# Reading a nanobody interface with an acyl carrier protein

The target, an acyl carrier protein from Sulfuricurvum sp.: MTKQDLITEIEDILQVDEGSLNEETALASLEDWDSLAFISIIALFDKKLSKKVSLDELKQCQSVGDIIALSGI

The starting binder, a nanobody (VHH): EVQLVESGGGLVQPGGSLRLSCAASGSSLSNAINAWYRQAPGKGRELVAGITYSGITLYADSVKGRFTISRDNAKNTLYLQMNSLRPEDTAVYYCAFFYLVSRRRPGTVYWGQGTLVTVSS

The two are predicted to dock like this:
Amino acid sequence: MTKQDLITEIEDILQVDEGSLNEETALASLEDWDSLAFISIIALFDKKLSKKVSLDELKQCQSVGDIIALSGI
Amino acid sequence: EVQLVESGGGLVQPGGSLRLSCAASGSSLSNAINAWYRQAPGKGRELVAGITYSGITLYADSVKGRFTISRDNAKNTLYLQMNSLRPEDTAVYYCAFFYLVSRRRPGTVYWGQGTLVTVSS
């Protein structure tokens, strides 16, 4: 999975248009940055990256780039 | 076609315990993300606990150490063990089932009808 593939998956989870997010996008500006998004990202990391990320780690993220950093891509 | 039926709610005193069950049909719980949410009177629905495809669990801070989510794949049933209950845990508890959202797969959150938990002396 590439960094761009991860961004595309996050776009789908957050129900935003393809190509609308980048690493600098502020998560607080996104309407669907909520508990369903948190669980979906945890499941994405588990299923696609075989990587465990916690709810607390996601809550501390401020940008899409912070989420990508947690992935280790 | 996924259907979820919650049970196990009731009236309990502070410090008491309850076990909620969610019987699923139409799909296996292990094909999806499963969660418990709750909604107190006059408030929004909030995440209580979740469990992923592979069994990774997560909890809201307010319930950590008191509540345990688990899944019995053979019975296709999701559980929430609630210990050390407090008046602020009073809510309707909902079982949730959903697939990981993607453009190729429609994202739908399936909800049960809920089961009421009242914690009062």
């Amino acid at each position: 999975m590439t960094k761009q593939d991860l961004i595309t998956e996050i776009e789908d989870i957050l129900q935003v248009d393809e190509g609308s997010l980048n690493e600098e996008t502020a998560l607080a500006s996104l309407e669907d940055w909520d508990s369903l998004a948190f669980i979906s990202i945890i499941a994405l990391f588990d299923k696609k990256l075989s990587k465990k990320v916690s709810l607390d780690e996601l809550k501390q993220c401020q940008s899409v780039g912070d989420i990508i950093a947690l992935s280790g891509i | 076609e996924v259907q979820l039926v919650e049970s196990g709610g009731g009236l309990v005193q502070p410090g008491g315990s309850l076990r909620l069950s969610c019987a699923a049909s139409g799909s296996s719980l292990s094909n999806a993300i499963n969660a418990w949410y709750r909604q107190a009177p006059g408030k929004g629905r909030e995440l209580v606990a979740g469990i992923t495809y592979s069994g990774i669990t997560l909890y809201a801070d307010s319930v950590k150490g008191r509540f345990t989510i688990s899944r019995d794949n053979a019975k296709n049933t999701l559980y929430l063990q609630m210990n050390s209950l407090r008046p602020e845990d009073t809510a309707v508890y909902y079982c949730a089932f959903f697939y990981l959202v993607s453009r190729r797969r429609p994202g739908t959150v399936y909800w049960g009808q809920g089961t009421l938990v009242t914690v009062s002396s």

The site is largely helical, with target Leu36, Ile39, Ile42, Ala43 and Leu44 forming a nonpolar patch bordered by polar residues such as Asp12, Ser35, Asp46 and Lys47. All three binder CDR loops meet it, along with part of the framework. Numbering is sequential along each chain, not an antibody scheme.

Every structure and every effect on binding described here comes from computation, not experiment. Each step is compared with the working design, the best one so far.

## CDR3 and CDR2 along the helices

What happens when L100F puts an aromatic ring into CDR3?

Result: The mutation is computed to be unfavorable. Binder Leu100 rests against target Ser40 and Leu44, whereas Phe100 keeps Leu44 but exchanges Ser40 for Glu9. Binder Arg103 also stops packing against target Asp12. The ring may be too bulky to sit where leucine does.

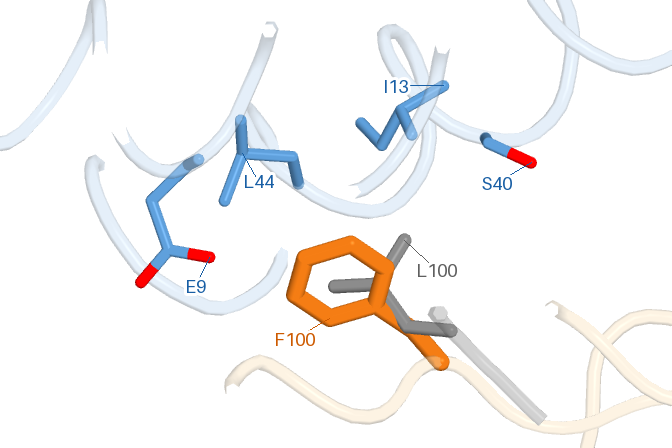
L100F near target Glu9, Ile13, Ser40 and Leu44, with the old side chain gray, the new one orange and target residues blue. Each close-up shows one of several predicted models, with close polar atoms joined by dashes; a bond that most other predictions lack is treated as absent in the text.

How does Y53M, a flexible chain in place of a CDR2 ring, fare?

Result: This step is computed to be favorable, and Met53 enters the working design. Binder Tyr53 touches target Ala43 and Lys47; methionine retains only Ala43. Binder Thr52 also loses its hydrogen bond to target Asp46, and binder Ile56 its contact with target Lys52. These losses do not explain the gain.

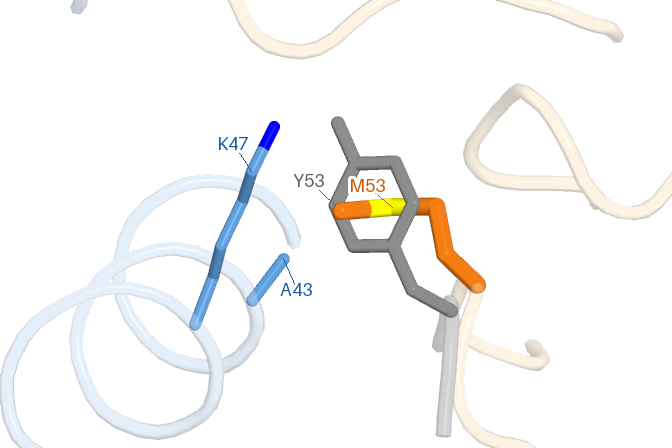
Y53M beside target Ala43 and Lys47.

What does R103G do by removing a CDR3 side chain?

Result: It is computed to be strongly unfavorable. Binder Arg103 forms salt bridges with target Asp12 and Glu18, while glycine offers only a backbone hydrogen bond to Asp12. Packing on target Leu36, Ser40 and Ala43 thins too, so added loop flexibility may matter alongside the lost charge.

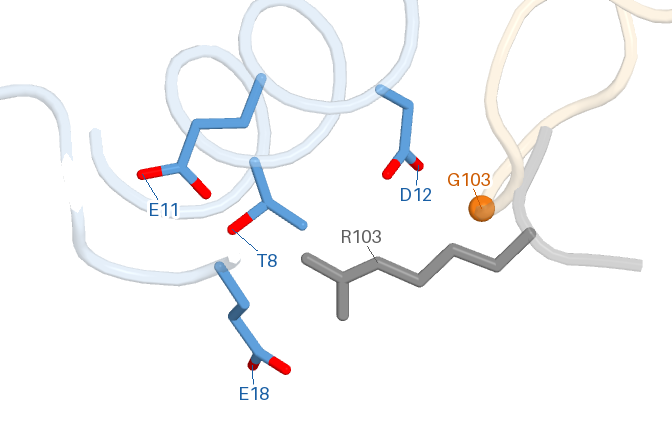
R103G with target Thr8, Glu11, Asp12 and Glu18.

How does L100F behave with Met53 present?

Result: Again the effect is computed to be unfavorable. The ring now reaches target Ala43, Leu44 and Lys47 but leaves Ser40. Binder Tyr37, Met53 and Val101 each lose a contact, suggesting that making room for it disturbs the wider fit.

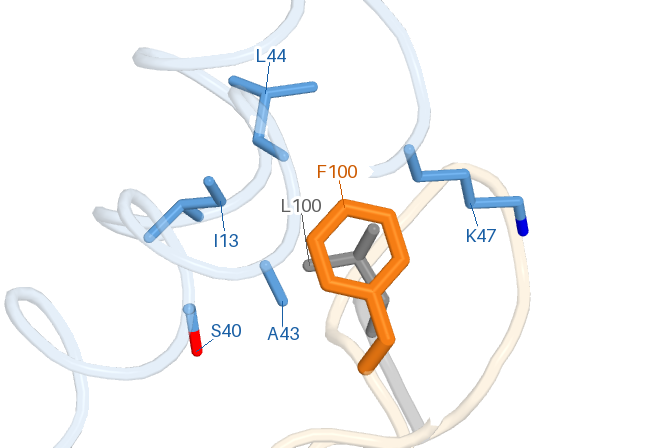
L100F among target Ile13, Ser40, Ala43, Leu44 and Lys47.

What follows from I56F/S102T, which changes CDR2 and CDR3 together?

Result: The pair is computed to be favorable, and both mutations carry forward. Binder Ile56 lies against target Asp46, whereas Phe56 spreads over Ile42, Lys52 and Val53, whose hydrocarbon surfaces suit a ring. Binder Thr52 regains its hydrogen bond to Asp46. Binder Thr102, like the serine before it, only grazes target Asp12. The ring makes the more visible change, but neither mutation is tested alone.

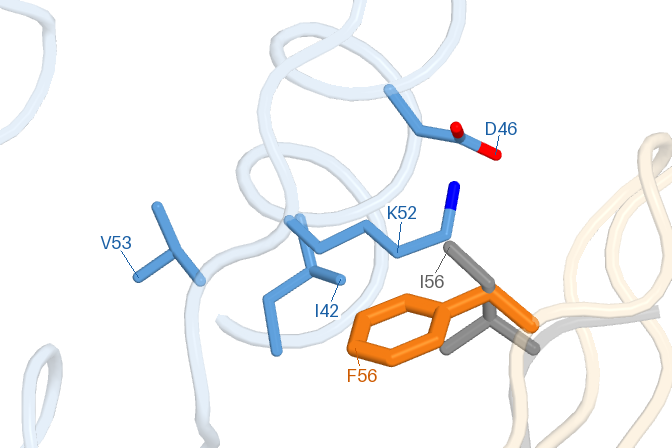
I56F with target Ile42, Asp46, Lys52 and Val53.

## The nonpolar patch around target Leu36 and Ile39

What is the effect of V109T, which swaps a methyl for a hydroxyl in CDR3?

Result: The swap is computed to be unfavorable. Binder Val109 packs against target Leu36, which threonine scarcely reaches, and binder Arg103 loses its packing on target Glu18. The two side chains have similar shapes, so polarity beside the leucine is the likely cost.

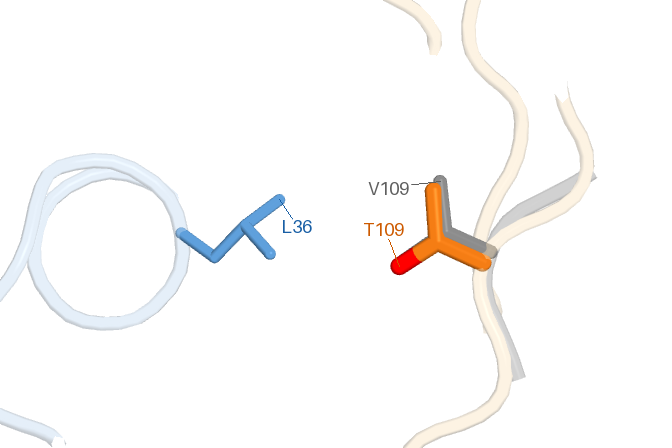
V109T beside target Leu36.

How does I33L/Y59L, spanning CDR1 and CDR2, compare?

Result: Together they are computed to be unfavorable. Binder Leu33 keeps isoleucine's contacts with target Ile39 and Ala43 and adds Ser40. Binder position 59 only brushes target Leu55 with either side chain. The contacts reveal neither the cause nor the mutation responsible.

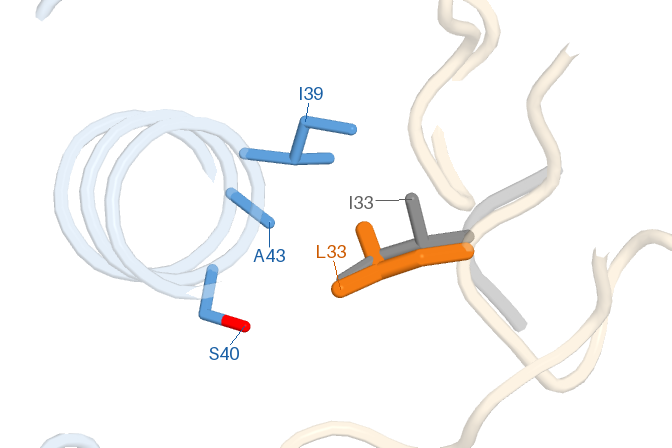
I33L with target Ile39, Ser40 and Ala43.

And what does I33L do alone?

Result: By itself, it is also computed to be unfavorable. Leucine holds target Ile39 and gains Ser40, but both it and binder Met53 lose target Ala43. Isoleucine branches closer to the backbone, which may fit this helix face better.

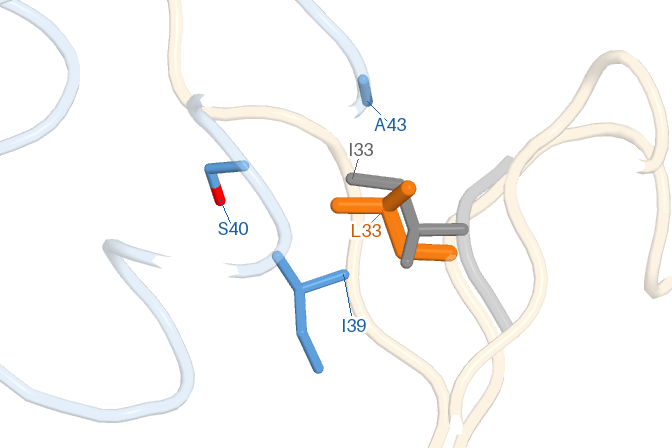
I33L alone, facing target Ile39, Ser40 and Ala43.

What happens when G107F gives a CDR3 glycine a large side chain?

Result: The addition is computed to be favorable and joins the working design. Binder Gly107 has no consistent target contact, while Phe107 lies against target Gln15 and Leu36. Covering more of that leucine plausibly outweighs the loss of binder Arg103's packing on target Glu18.

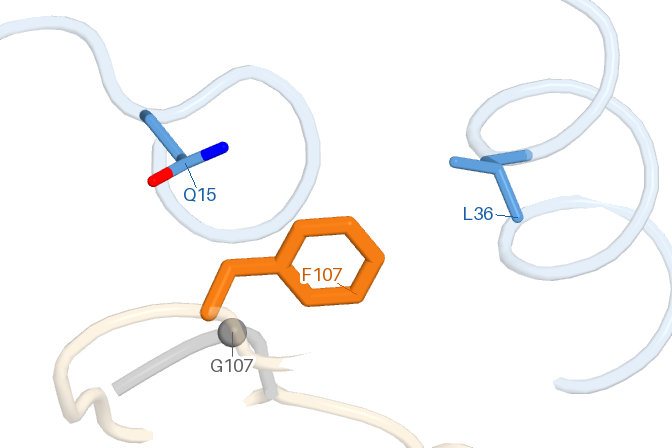
G107F beside target Gln15 and Leu36.

## The polar rim and neighboring helix face

What does S54L do to CDR2?

Result: This mutation is computed to be strongly unfavorable. Binder Ser54 hydrogen-bonds to target Asp46, which a leucine side chain cannot do. The variant has no reliable predicted pose, so its contacts are unknown, but a nonpolar group beside that carboxylate is a plausible cause.

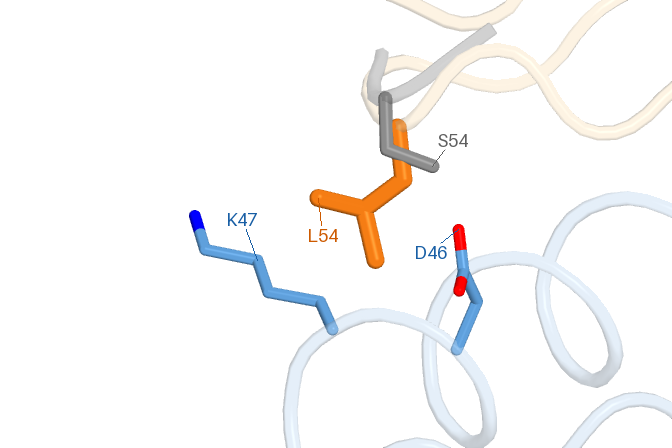
S54L laid onto the earlier design's pose, near target Asp46 and Lys47.

How does L100F fare with Phe56, Thr102 and Phe107 in place?

Result: Here it is computed to be strongly unfavorable. Binder Leu100 now spans target Ser40, Ala43 and Leu44, and the ring keeps only Ser40. Binder Ile33, Leu47 and Met53 lose contacts as well, again suggesting a poor steric fit.

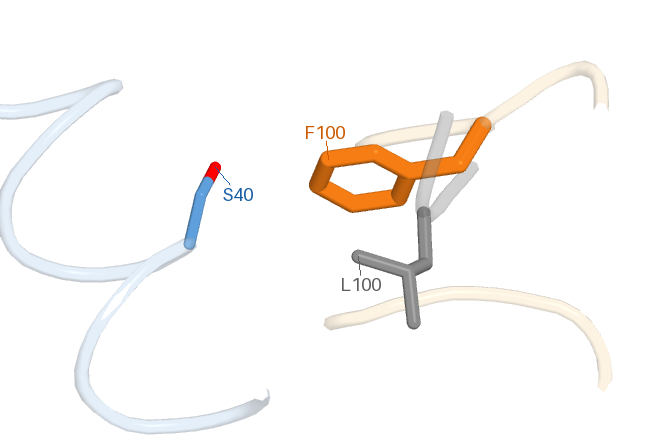
L100F near target Ser40, with the old binder laid onto the new pose.

What about S54Y, which puts the hydroxyl on a ring?

Result: Tyrosine is computed to be unfavorable. It packs against target Asp46 and Lys47 but lacks serine's hydrogen bond to Asp46. Taken with S54L, this suggests that the position needs a donor on a short side chain.

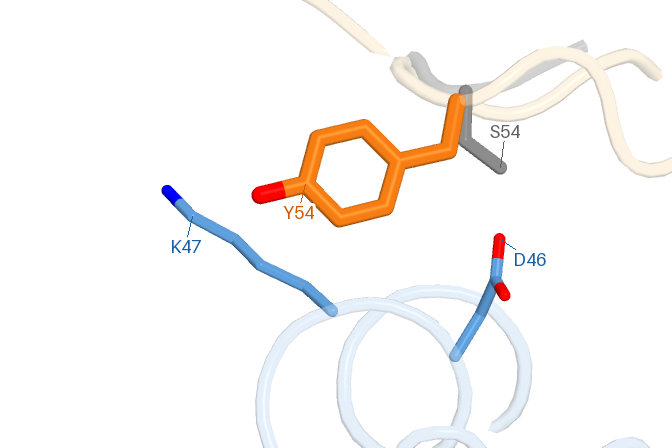
S54Y with target Asp46 and Lys47.

What changes when R103Q replaces a charge with an amide?

Result: The step is computed to be roughly neutral and is not kept. Binder Arg103 makes only marginal contact with target Asp12 in this working design; in the variant, binder Gln103 and Arg104 form backbone hydrogen bonds to it. The charge seems dispensable here. The earlier glycine penalty may reflect flexibility, or salt bridges that have since gone.

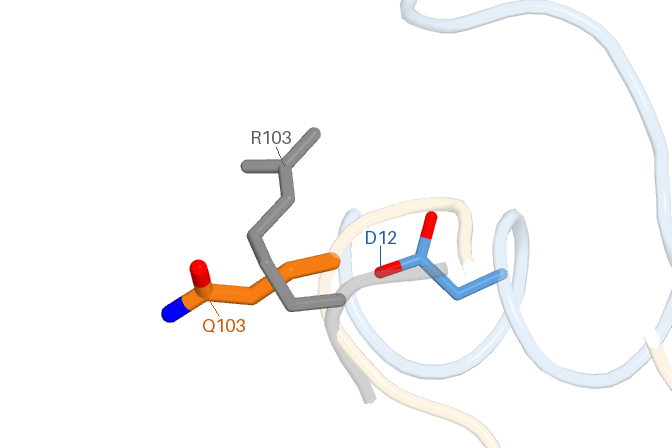
R103Q beside target Asp12.

What does a small polar side chain do in L100S?

Result: Shrinking the residue is computed to be strongly unfavorable. Serine has no lasting target contact, giving up Ser40, Ala43 and Leu44, and binder Ile33 and Met53 each lose a contact. A restored salt bridge from binder Arg103 to target Glu18 does not compensate. Leucine appears to fill a space that serine leaves empty and phenylalanine crowds.

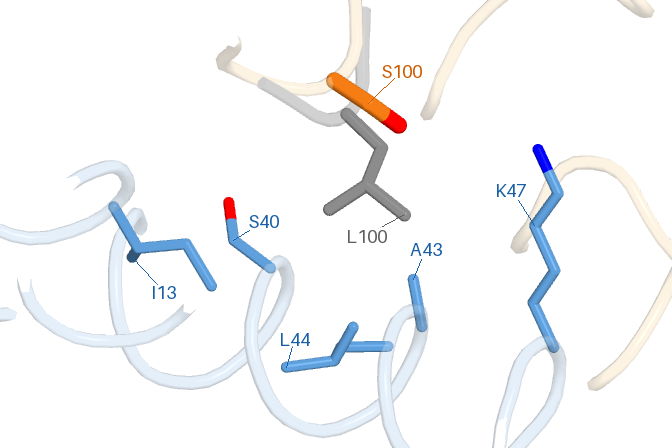
L100S among target Ile13, Ser40, Ala43, Leu44 and Lys47.

## Side-chain shape and polarity in CDR1 and CDR3

How does I33L behave with Phe107 present?

Result: It is computed to be strongly unfavorable. Binder Ile33 now covers target Ile39, Ser40 and Ala43, and leucine drops Ser40. CDR2 gains backbone hydrogen bonds to target Asp46, but binder Thr52 leaves Ala43, and framework Tyr37 and Leu47 lose packing on target Ser35. The altered branching may shift how the whole binder sits.

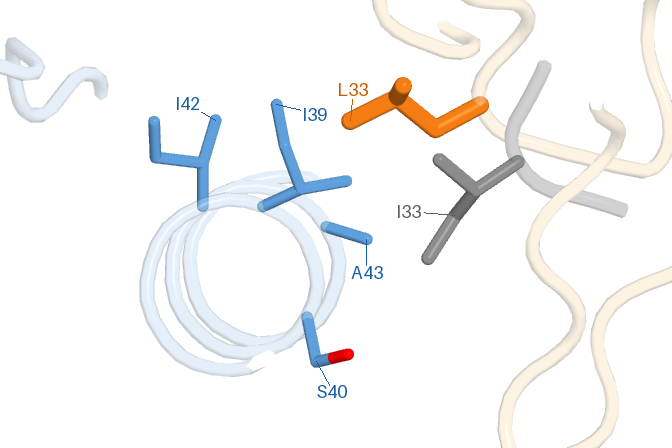
I33L with target Ile39, Ser40, Ile42 and Ala43.

What is the effect of the extra hydroxyl in F107Y?

Result: The change is computed to be unfavorable. Binder Tyr107 keeps target Gln15 but loses Leu36. Glycine also misses that leucine, supporting the inference that phenylalanine's advantage comes from covering it.

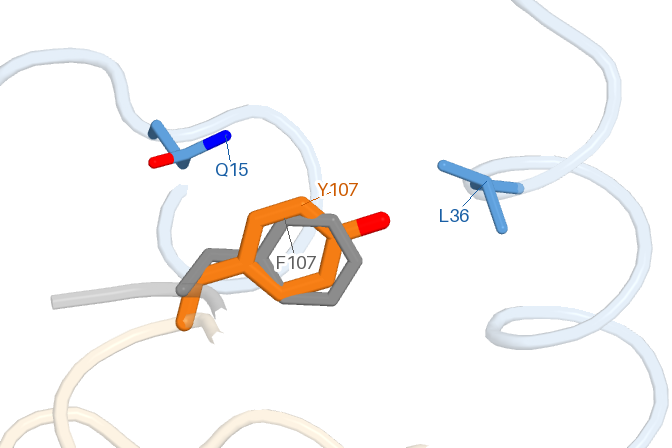
F107Y beside target Gln15 and Leu36.

What happens when F98L trades a CDR3 ring for a branched chain?

Result: This trade is computed to be unfavorable. Both side chains touch target Leu36 and Ile39, but in the variant binder Ile33 loses target Ser40 and binder Met53 loses target Ala43. The larger ring may help seat the neighboring loops.

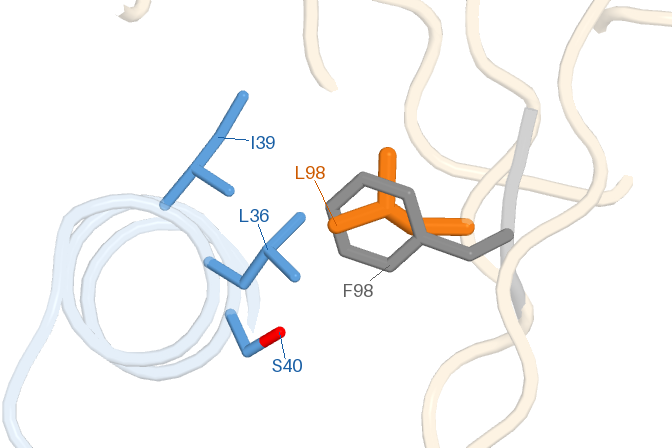
F98L with target Leu36, Ile39 and Ser40.

## What this target wants

The best design carries Y53M/I56F/S102T/G107F. Its modelled interface is confident, and it is computed to be much more favorable than the start.

Its sequence: EVQLVESGGGLVQPGGSLRLSCAASGSSLSNAINAWYRQAPGKGRELVAGITMSGFTLYADSVKGRFTISRDNAKNTLYLQMNSLRPEDTAVYYCAFFYLVTRRRPFTVYWGQGTLVTVSS

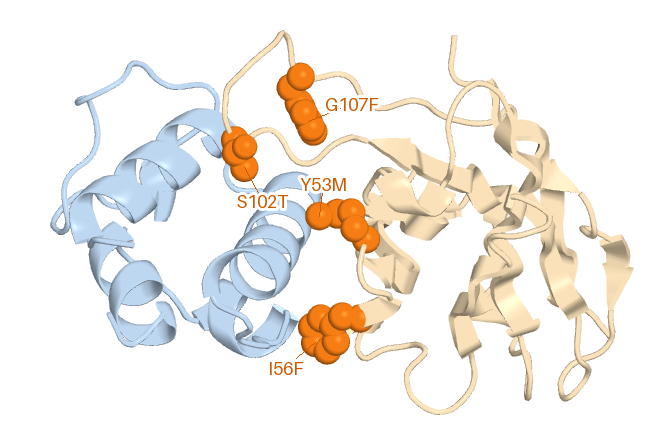
The final complex, with the target pale blue, the binder pale orange and side chains that differ from the start shown as orange spheres.

The predictions favor closely fitted nonpolar side chains across the helical patch. Binder Phe98, Phe107 and Val109 surround target Leu36, Ile33 covers target Ile39, Ser40 and Ala43, and Leu100 spans target Ser40, Ala43 and Leu44. Framework Tyr37 and Leu47, with Leu58 of CDR2, extend this surface, though none is varied.

At the rim, the predictions favor small hydroxyl side chains, binder Ser54 and the unvaried Thr52, facing target Asp46. Methionine is preferred to tyrosine at binder position 53, and Phe56, against target Ile42 and Lys52, is supported only together with Thr102. Binder position 103 tolerates glutamine in the final design.

The changes to avoid are hydroxyls at binder positions 107 and 109, bulk at 54, glycine at 103, leucine at 33 or 98, and either a ring or a small polar residue at 100.